The target is arsenate reductase from Rhodobacterales.

Target sequence: MIIYGLKTCDTCRKAAKALPGAVLRDVREAAVPQPILRAAHQQFGAALVNTRSTTWRTIPEDSRGGDPLELIAQYPAVMKRPLIDAGGTFYLGWGKDVQAALL

Starting nanobody (numbered sequentially along the chain): QVQLQESGGGLVQPGGSLRLSCAASGRSVSDDIMSWFRQAPGKEREFVAVAFDYRGRTFYADSVQGRFTVSRDDAKNTVYLQMNSLKPEDTAVYYCAIEDLRSSDPNNEYWGQGTQVTVSA

Computed backbone of the complex, before any changes:
């Protein structure tokens, strides 16, 4: 089980602590592998990206319509967190529905 | 709670320079992304420069590339914008912003009140 997020993120750390054997990977230190990111995007679509963030606003307007997977690779903080890969089944965030599925 | 206070704006002639400061208080922002935006009269707020907290990466809007430099002093909890070769089109209110990377809440941005920069002969 791999948790993609940020080591600074309180929610990501809570998820890692609650899930025995889970590894928290900081996406600014190592990008989410493109096959994983593509699979997560197929499941979550636009919900994978935080377009309200100041990081999103730093992206040139001409580039915002581009491939969201390339945008996440260049600007990791726009990916909503945590992204949890539970043996190929993906979960996004740490809400009650995710906790009910994984705990 | 983080609060941001910009300073260093003013009136300057074309070709001149200014250094803006943004002091953060309430907590350390060394782990956050710090950015500068600006808003000219009658226009939308636009991106100017960003200082990512990790690995020291910076990024600039095309209109300011090579003229502006963003830097951070994490010991002073402060981000700077050195503006050189100023042009009349740089006239705007300049805003500092942070993105709180400790939060997973999509509403994780904080803004200062802005400082006026006027480039006029």
């Amino acid at each position: 089980m791999i948790i993609y997020g940020l080591k600074t993120c309180d929610t990501c750390r809570k998820a890692a602590k609650a899930l025995p054997g889970a590894v928290l990977r900081d996406v600014r230190e190592a990008a989410v592998p493109q096959p994983i990111l593509r699979a997560a995007h197929q499941q979550f679509g636009a919900a994978l990206v935080n377009t309200r963030s100041t990081t999103w606003r730093t992206i040139p307007e001409d580039s915002r319509g581009g491939d969201p997977l390339e945008l996440i690779a260049q600007y990791p903080a726009v990916m909503k967190r945590p992204l949890i890969d539970a043996g190929g089944t993906f979960y996004l965030g740490w809400g009650k529905d995710v906790q009910a599925a994984l705990l | 709670q983080v609060q941001l206070q910009e300073s260093g704006g003013g009136l300057v002639q074309p070709g001149g320079s200014l250094r803006l400061s943004c002091a953060a208080s309430g907590r350390s922002v060394s782990d956050d992304i710090m950015s500068w935006f600006r808003q000219a009269p009658g226009k939308e707020r636009e991106f100017v420069a960003v200082a990512f907290d990790y690995r020291g990466r910076t990024f600039y809007a095309d209109s300011v590339q090579g003229r502006f430099t963003v830097s951070r002093d994490d010991a002073k909890n402060t981000v700077y914008l050195q503006m050189n070769s100023l042009k009349p089109e740089d006239t705007a209110v300049y805003y500092c912003a942070i993105e709180d990377l400790r939060s997973s809440d999509p509403n994780n941005e904080y803004w200062g009140q802005g400082t006026q920069v006027t480039v006029s002969a």

All structures and binding changes here were computed, with outcomes reflecting how a structure prediction model rated each variant's interface, and nothing was measured.

## Candidate 1: F52Y and R102Y

With F52Y and R102Y together, predicted binding worsened. The binder's Phe52, in CDR2, had grazed target Tyr75, while Arg102, in CDR3, had made a backbone-to-backbone hydrogen bond with target Asp10. The variant could not be placed reliably, so neither mutation could be singled out, and both were dropped.

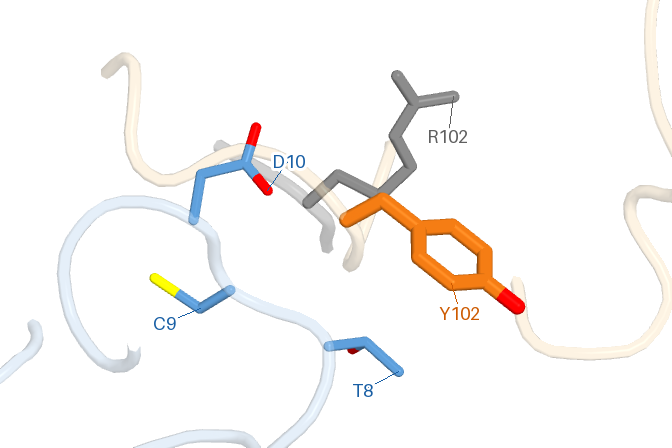
R102Y near target Thr8, Cys9 and Asp10, with the old side chain gray, the new one orange and target residues blue. Dashes in these pictures mark polar contacts in a single prediction; the text goes by what most predictions agree on, which may be fewer bonds.

## Candidate 2: R57T

Under R57T, the modelled interface became neither stronger nor weaker. The binder's Arg57, in CDR2, had only brushed target Gln74, and threonine made no lasting contact. The long, positive side chain seemed dispensable, but the starting design remained the running best.

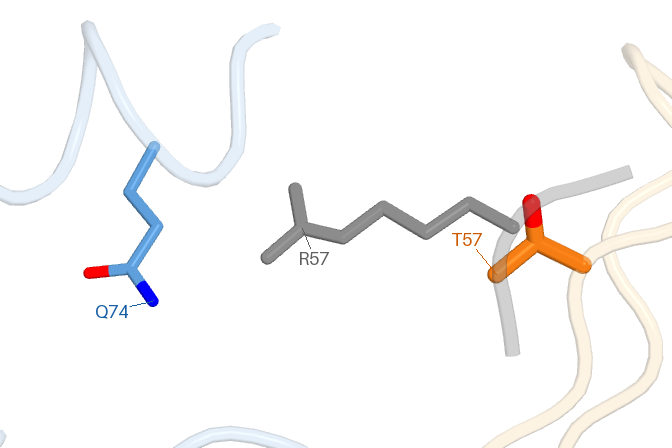
R57T beside target Gln74.

## Candidate 3: I33V and P106N

The I33V/P106N variant's predicted grip was looser than before. Binder Ile33, in CDR1, had lightly touched target Thr55 and Ala77, and the backbone of Pro106, in CDR3, had hydrogen-bonded to target Asn50. Valine shortens the first side chain and asparagine frees the backbone at the second, but with no dependable pose the cause stayed unclear. Neither was kept.

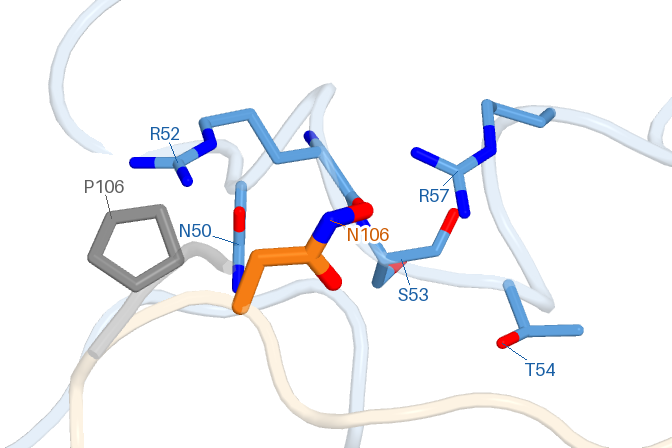
P106N with target Asn50, Arg52, Ser53, Thr54 and Arg57.

## Candidate 4: E99Q

For E99Q, computed binding worsened. The binder's Glu99, in CDR3, had hydrogen-bonded to both the backbone and the side chains of target Thr54 and Thr55, whereas the glutamine variant found no convincing position. Glutamine has similar reach but loses the charge and swaps an acceptor oxygen for a donor group, which probably suited this cluster of donors poorly. Glu99 stayed.

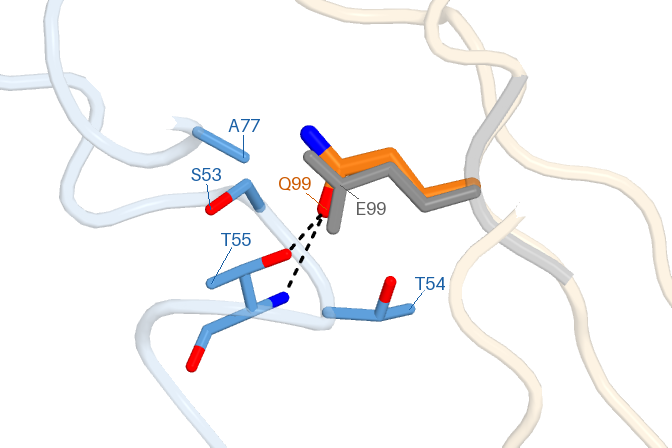
E99Q among target Ser53, Thr54, Thr55 and Ala77.

## Candidate 5: R57S

Under R57S, the predicted interface became stronger. Like threonine earlier, serine gave up the binder arginine's faint contact with target Gln74 and formed nothing persistent in its place. The contacts therefore did not explain why serine helped when threonine had not. This variant became the running best.

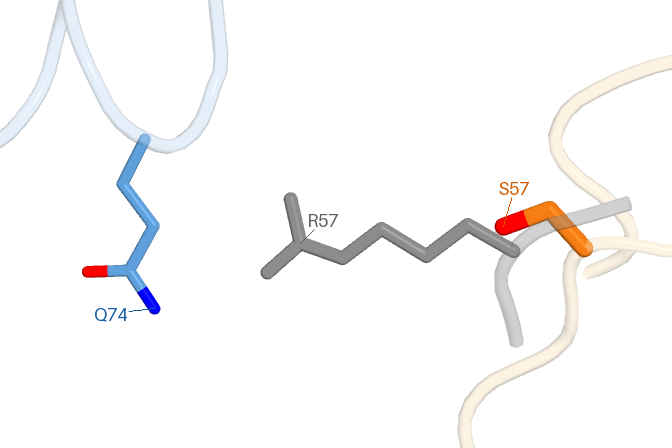
R57S beside target Gln74.

## Candidate 6: L101P and N107S

The L101P/N107S variant's modelled grip was far looser. In the binder's CDR3, Leu101 had rested against target Leu6 and hydrogen-bonded through its backbone to Thr8, while Asn107 had hydrogen-bonded to target Arg52. No trustworthy pose emerged afterwards. Proline lacks a backbone NH and serine has less reach than asparagine, so either could have done harm, and both were discarded.

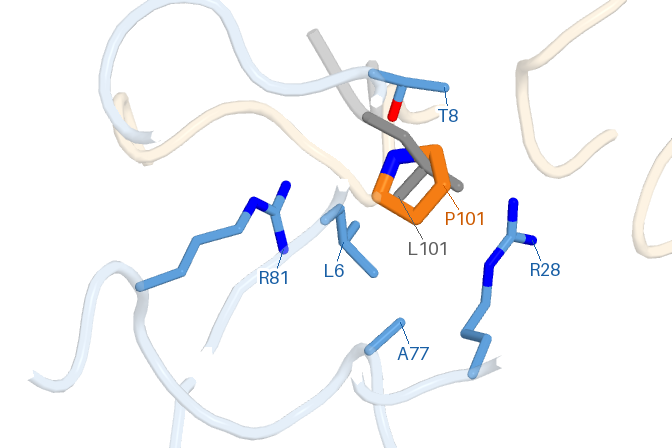
L101P, with the variant laid onto the earlier design's pose, near target Leu6, Thr8, Arg28, Ala77 and Arg81.

## Candidate 7: P106D

With P106D, predicted binding improved. Binder Pro106 had leaned on target Lys80 and made a backbone hydrogen bond to Asn50. Aspartate kept that bond, settled against Asn50 and formed a salt bridge with Lys80. Giving the lysine an oppositely charged partner was the likely benefit, and Asp106 joined Ser57 in the running best.

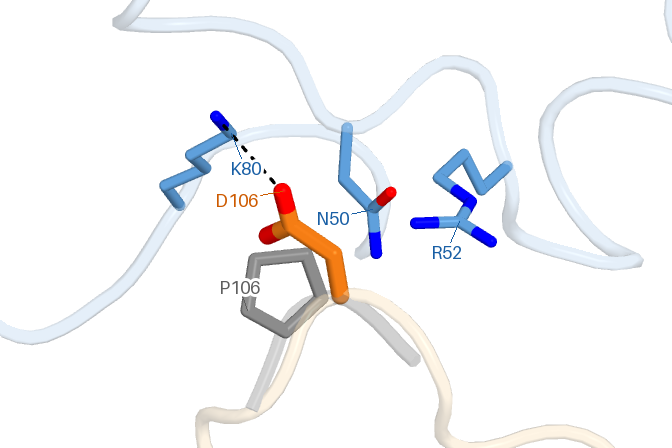
P106D with target Asn50, Arg52 and Lys80.

## Candidate 8: D106S

Under D106S, the computed interface became much weaker, and the model could no longer place the binder with confidence. Serine is small and polar, but it cannot reproduce the salt bridge from binder Asp106 to target Lys80. Losing that pairing plausibly drove the decline, so aspartate stayed.

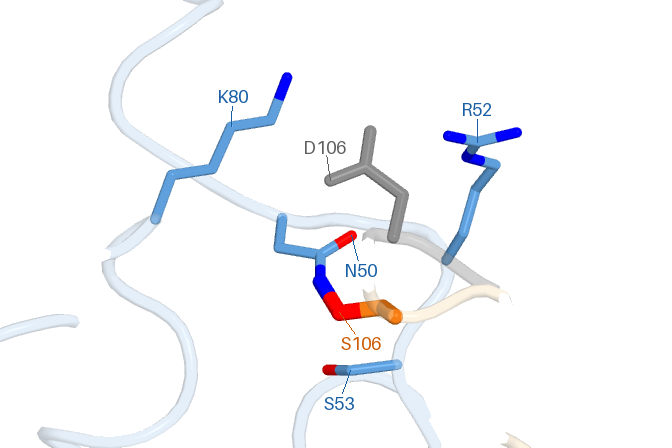
D106S with target Asn50, Arg52, Ser53 and Lys80.

## Candidate 9: D106N

The D106N variant's predicted grip was also far looser, again without a reliable pose. Asparagine nearly matches aspartate in shape, which pointed to the charge facing target Lys80 as the important feature. Uncharged proline had been workable at this binder position, perhaps because its ring steadied the loop in a way serine and asparagine could not. Asp106 was retained.

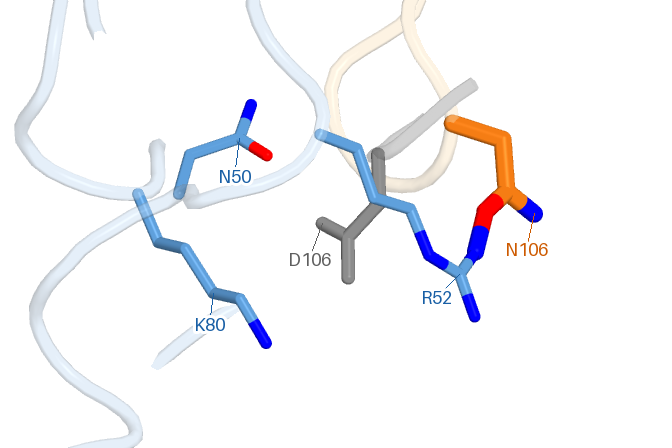
D106N with target Asn50, Arg52 and Lys80.

## Candidate 10: F59I and E109D

With F59I and E109D together, modelled binding improved. At binder position 59, in CDR2, a slight contact with target Thr58 gave way to an equally slight one with Tyr75. In CDR3, Asp109 still lay against target Thr54 but lacked Glu109's salt bridge to target Arg57. Binder Ser104 also lost its packing against target Thr11, as did Trp111 against target Arg57.

These losses offered no explanation for the gain, and neither mutation could be credited alone. Both were carried forward.

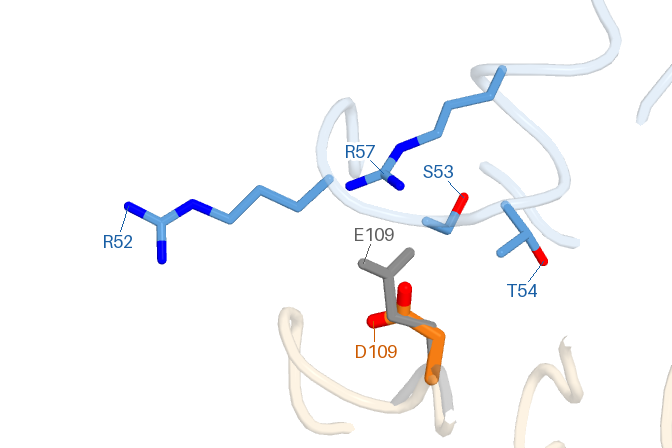
E109D with target Arg52, Ser53, Thr54 and Arg57.

## Candidate 11: F52Y

Under F52Y, this time alone, the predicted interface became weaker. Binder Phe52 had by now come to sit against target Tyr75, whereas tyrosine only skimmed Tyr75 and Thr58. The added hydroxyl may have pushed the ring out of a snug position without earning a hydrogen bond in return. Phenylalanine stayed.

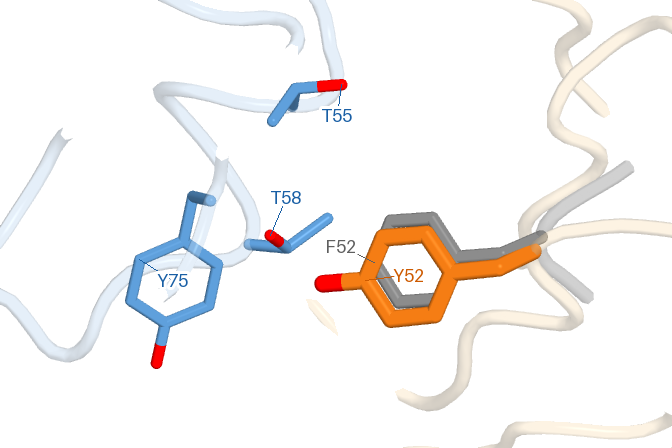
F52Y near target Thr55, Thr58 and Tyr75.

## Candidate 12: I59F and N107P

The I59F/N107P variant's computed grip was much looser, and its placement was uncertain. Binder Ile59 and Asn107 had made only glancing contacts, with target Tyr75 and Arg52 respectively. Since phenylalanine at 59 had been tolerated in earlier designs, a proline distorting CDR3 next to Asp106 was the likelier culprit, though it was not tested alone. Both mutations were dropped.

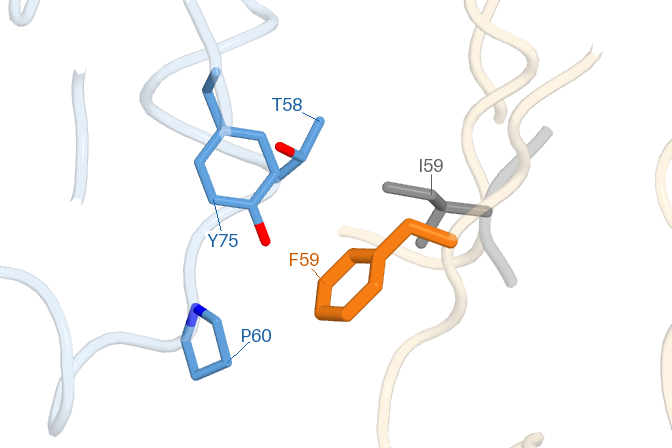
I59F near target Thr58, Pro60 and Tyr75.

## Candidate 13: Y54A

For Y54A, predicted binding improved. The binder's Tyr54, in CDR2, had been in only marginal contact with target Arg28, and alanine made no consistent contact at all. Meanwhile, binder Leu101 gained packing against Arg28. Removing a bulky, underused ring may have let the arginine settle against the leucine, and Ala54 entered the running best.

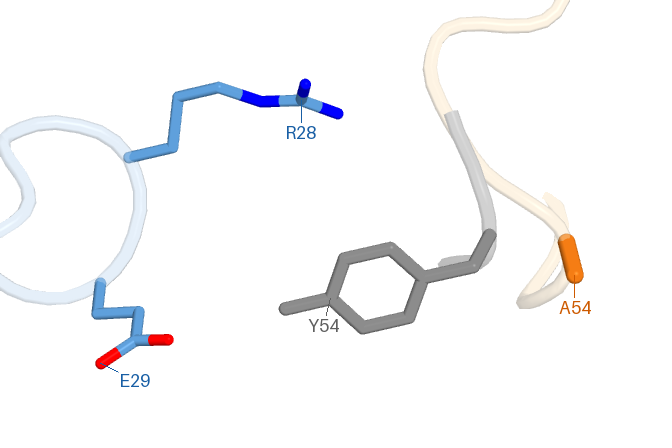
Y54A near target Arg28 and Glu29.

## Candidate 14: D106E

Under D106E, the modelled interface held about level. Glutamate preserved the binder's salt bridge to target Lys80, along with the backbone hydrogen bond and packing at Asn50, while trading contact with Arg52 for packing against Lys80. This supported the idea that charge mattered more here than exact length. The running best kept aspartate.

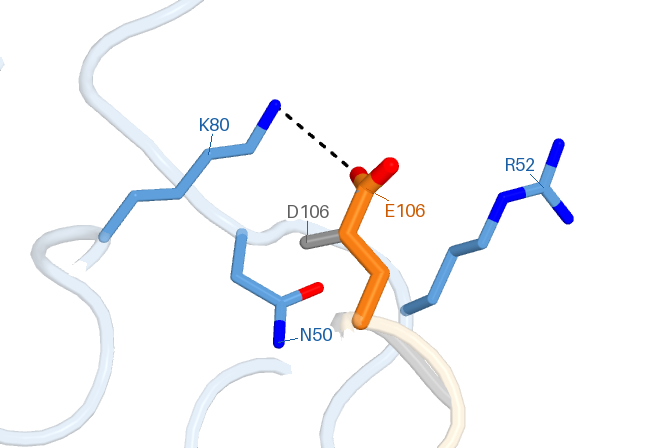
D106E with target Asn50, Arg52 and Lys80.

## Candidate 15: D109S

The D109S variant's predicted grip was tighter than before. Binder Asp109 had merely rested against target Thr54, while serine hydrogen-bonded to that residue's backbone. A small hydroxyl apparently fitted better than a carboxylate that had no salt bridge to make use of its charge. Ser109 was carried forward.

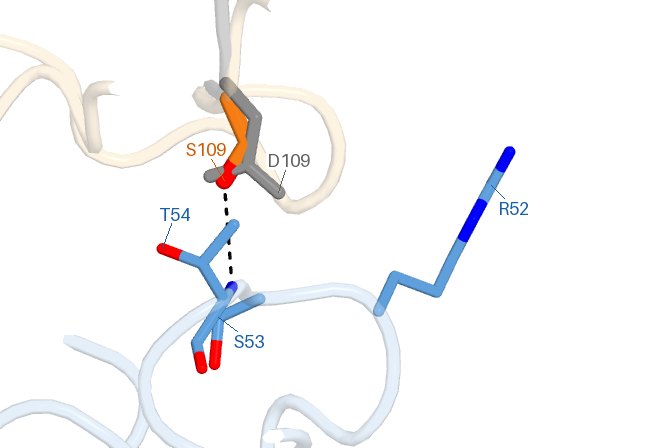
D109S with target Arg52, Ser53 and Thr54.

## Candidate 16: N108S

With N108S, computed binding worsened. The binder's Asn108, in CDR3, had lightly touched target Asn50, Ser53 and Arg81, and serine maintained none of this, although binder Ser104 regained packing against target Thr11. Those faint contacts may have added up, or asparagine may have helped shape the loop. Asn108 stayed.

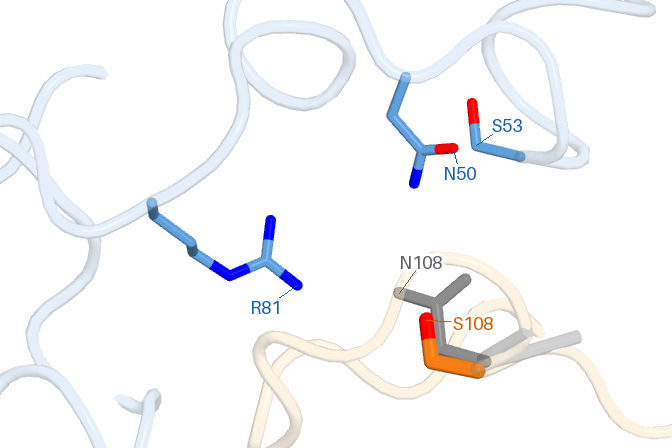
N108S with target Asn50, Ser53 and Arg81.

## Candidate 17: E99D

Under E99D, the predicted interface became weaker. Aspartate kept the hydrogen bonds to the backbone and side chains of target Thr54 and Thr55 and also pressed against both residues. Binder Ile33, Ser104 and Ser109 gained packing against target Thr55, Thr11 and Thr54 respectively. The contacts did not account for the decline, though the shorter side chain may have drawn the loop into a strained fit. Glu99 was retained.

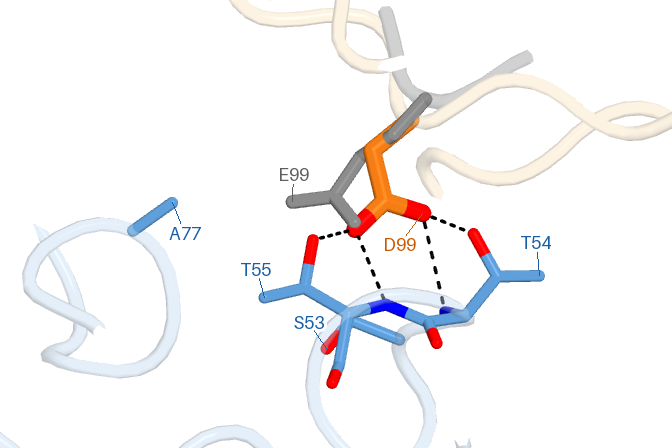
E99D among target Ser53, Thr54, Thr55 and Ala77.

## The overall best and what the target wants

The overall best was candidate 15, which carried Y54A, R57S, F59I, P106D and E109S. Its predicted binding was far better than the starting design's, and its interface was modelled with confidence.

Final sequence: QVQLQESGGGLVQPGGSLRLSCAASGRSVSDDIMSWFRQAPGKEREFVAVAFDARGSTIYADSVQGRFTVSRDDAKNTVYLQMNSLKPEDTAVYYCAIEDLRSSDDNNSYWGQGTQVTVSA

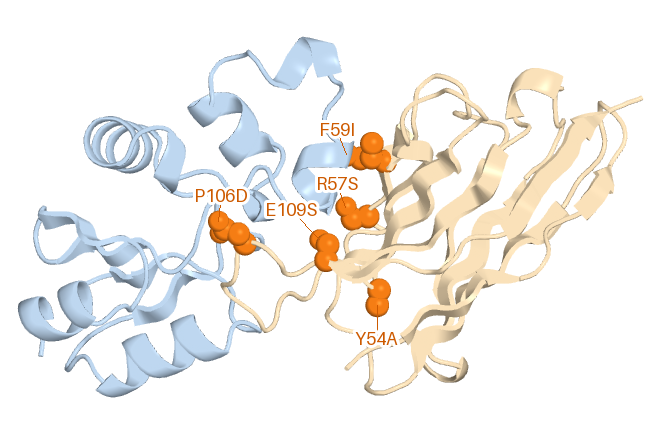
The whole final complex, with the target pale blue, the binder pale orange and side chains that differ from the start as orange spheres.

The predictions favored acidic side chains at two binder positions. Position 99 needed glutamate, apparently for both its charge and its reach toward target Thr54 and Thr55. Position 106 took either aspartate or glutamate opposite target Lys80. At 109, serine bonding to the target's Thr54 backbone did better than aspartate, and Asn108 was worth keeping. In CDR2, the model preferred phenylalanine at 52 against target Tyr75, alanine at 54 and serine at 57.

The rest of the modelled interface was never tested by single mutations. Binder Leu101 through Ser104 hydrogen-bonded, largely through their backbone, to target Thr8 through Thr11 and Arg81, with Leu101 also resting on Leu6 and Arg28. Binder Asp31 lay against target Thr8, and Asp53 paired with target Arg28. The binder's hydrophobic Phe37, Phe47, Val50 and Trp111 covered target Thr54, Arg57 and Thr58.

The predictions argued against glutamine or aspartate at binder position 99, serine or asparagine at 106, tyrosine at 52 and serine at 108. New prolines at 101 and 107 also looked risky, although each was tried only alongside another mutation.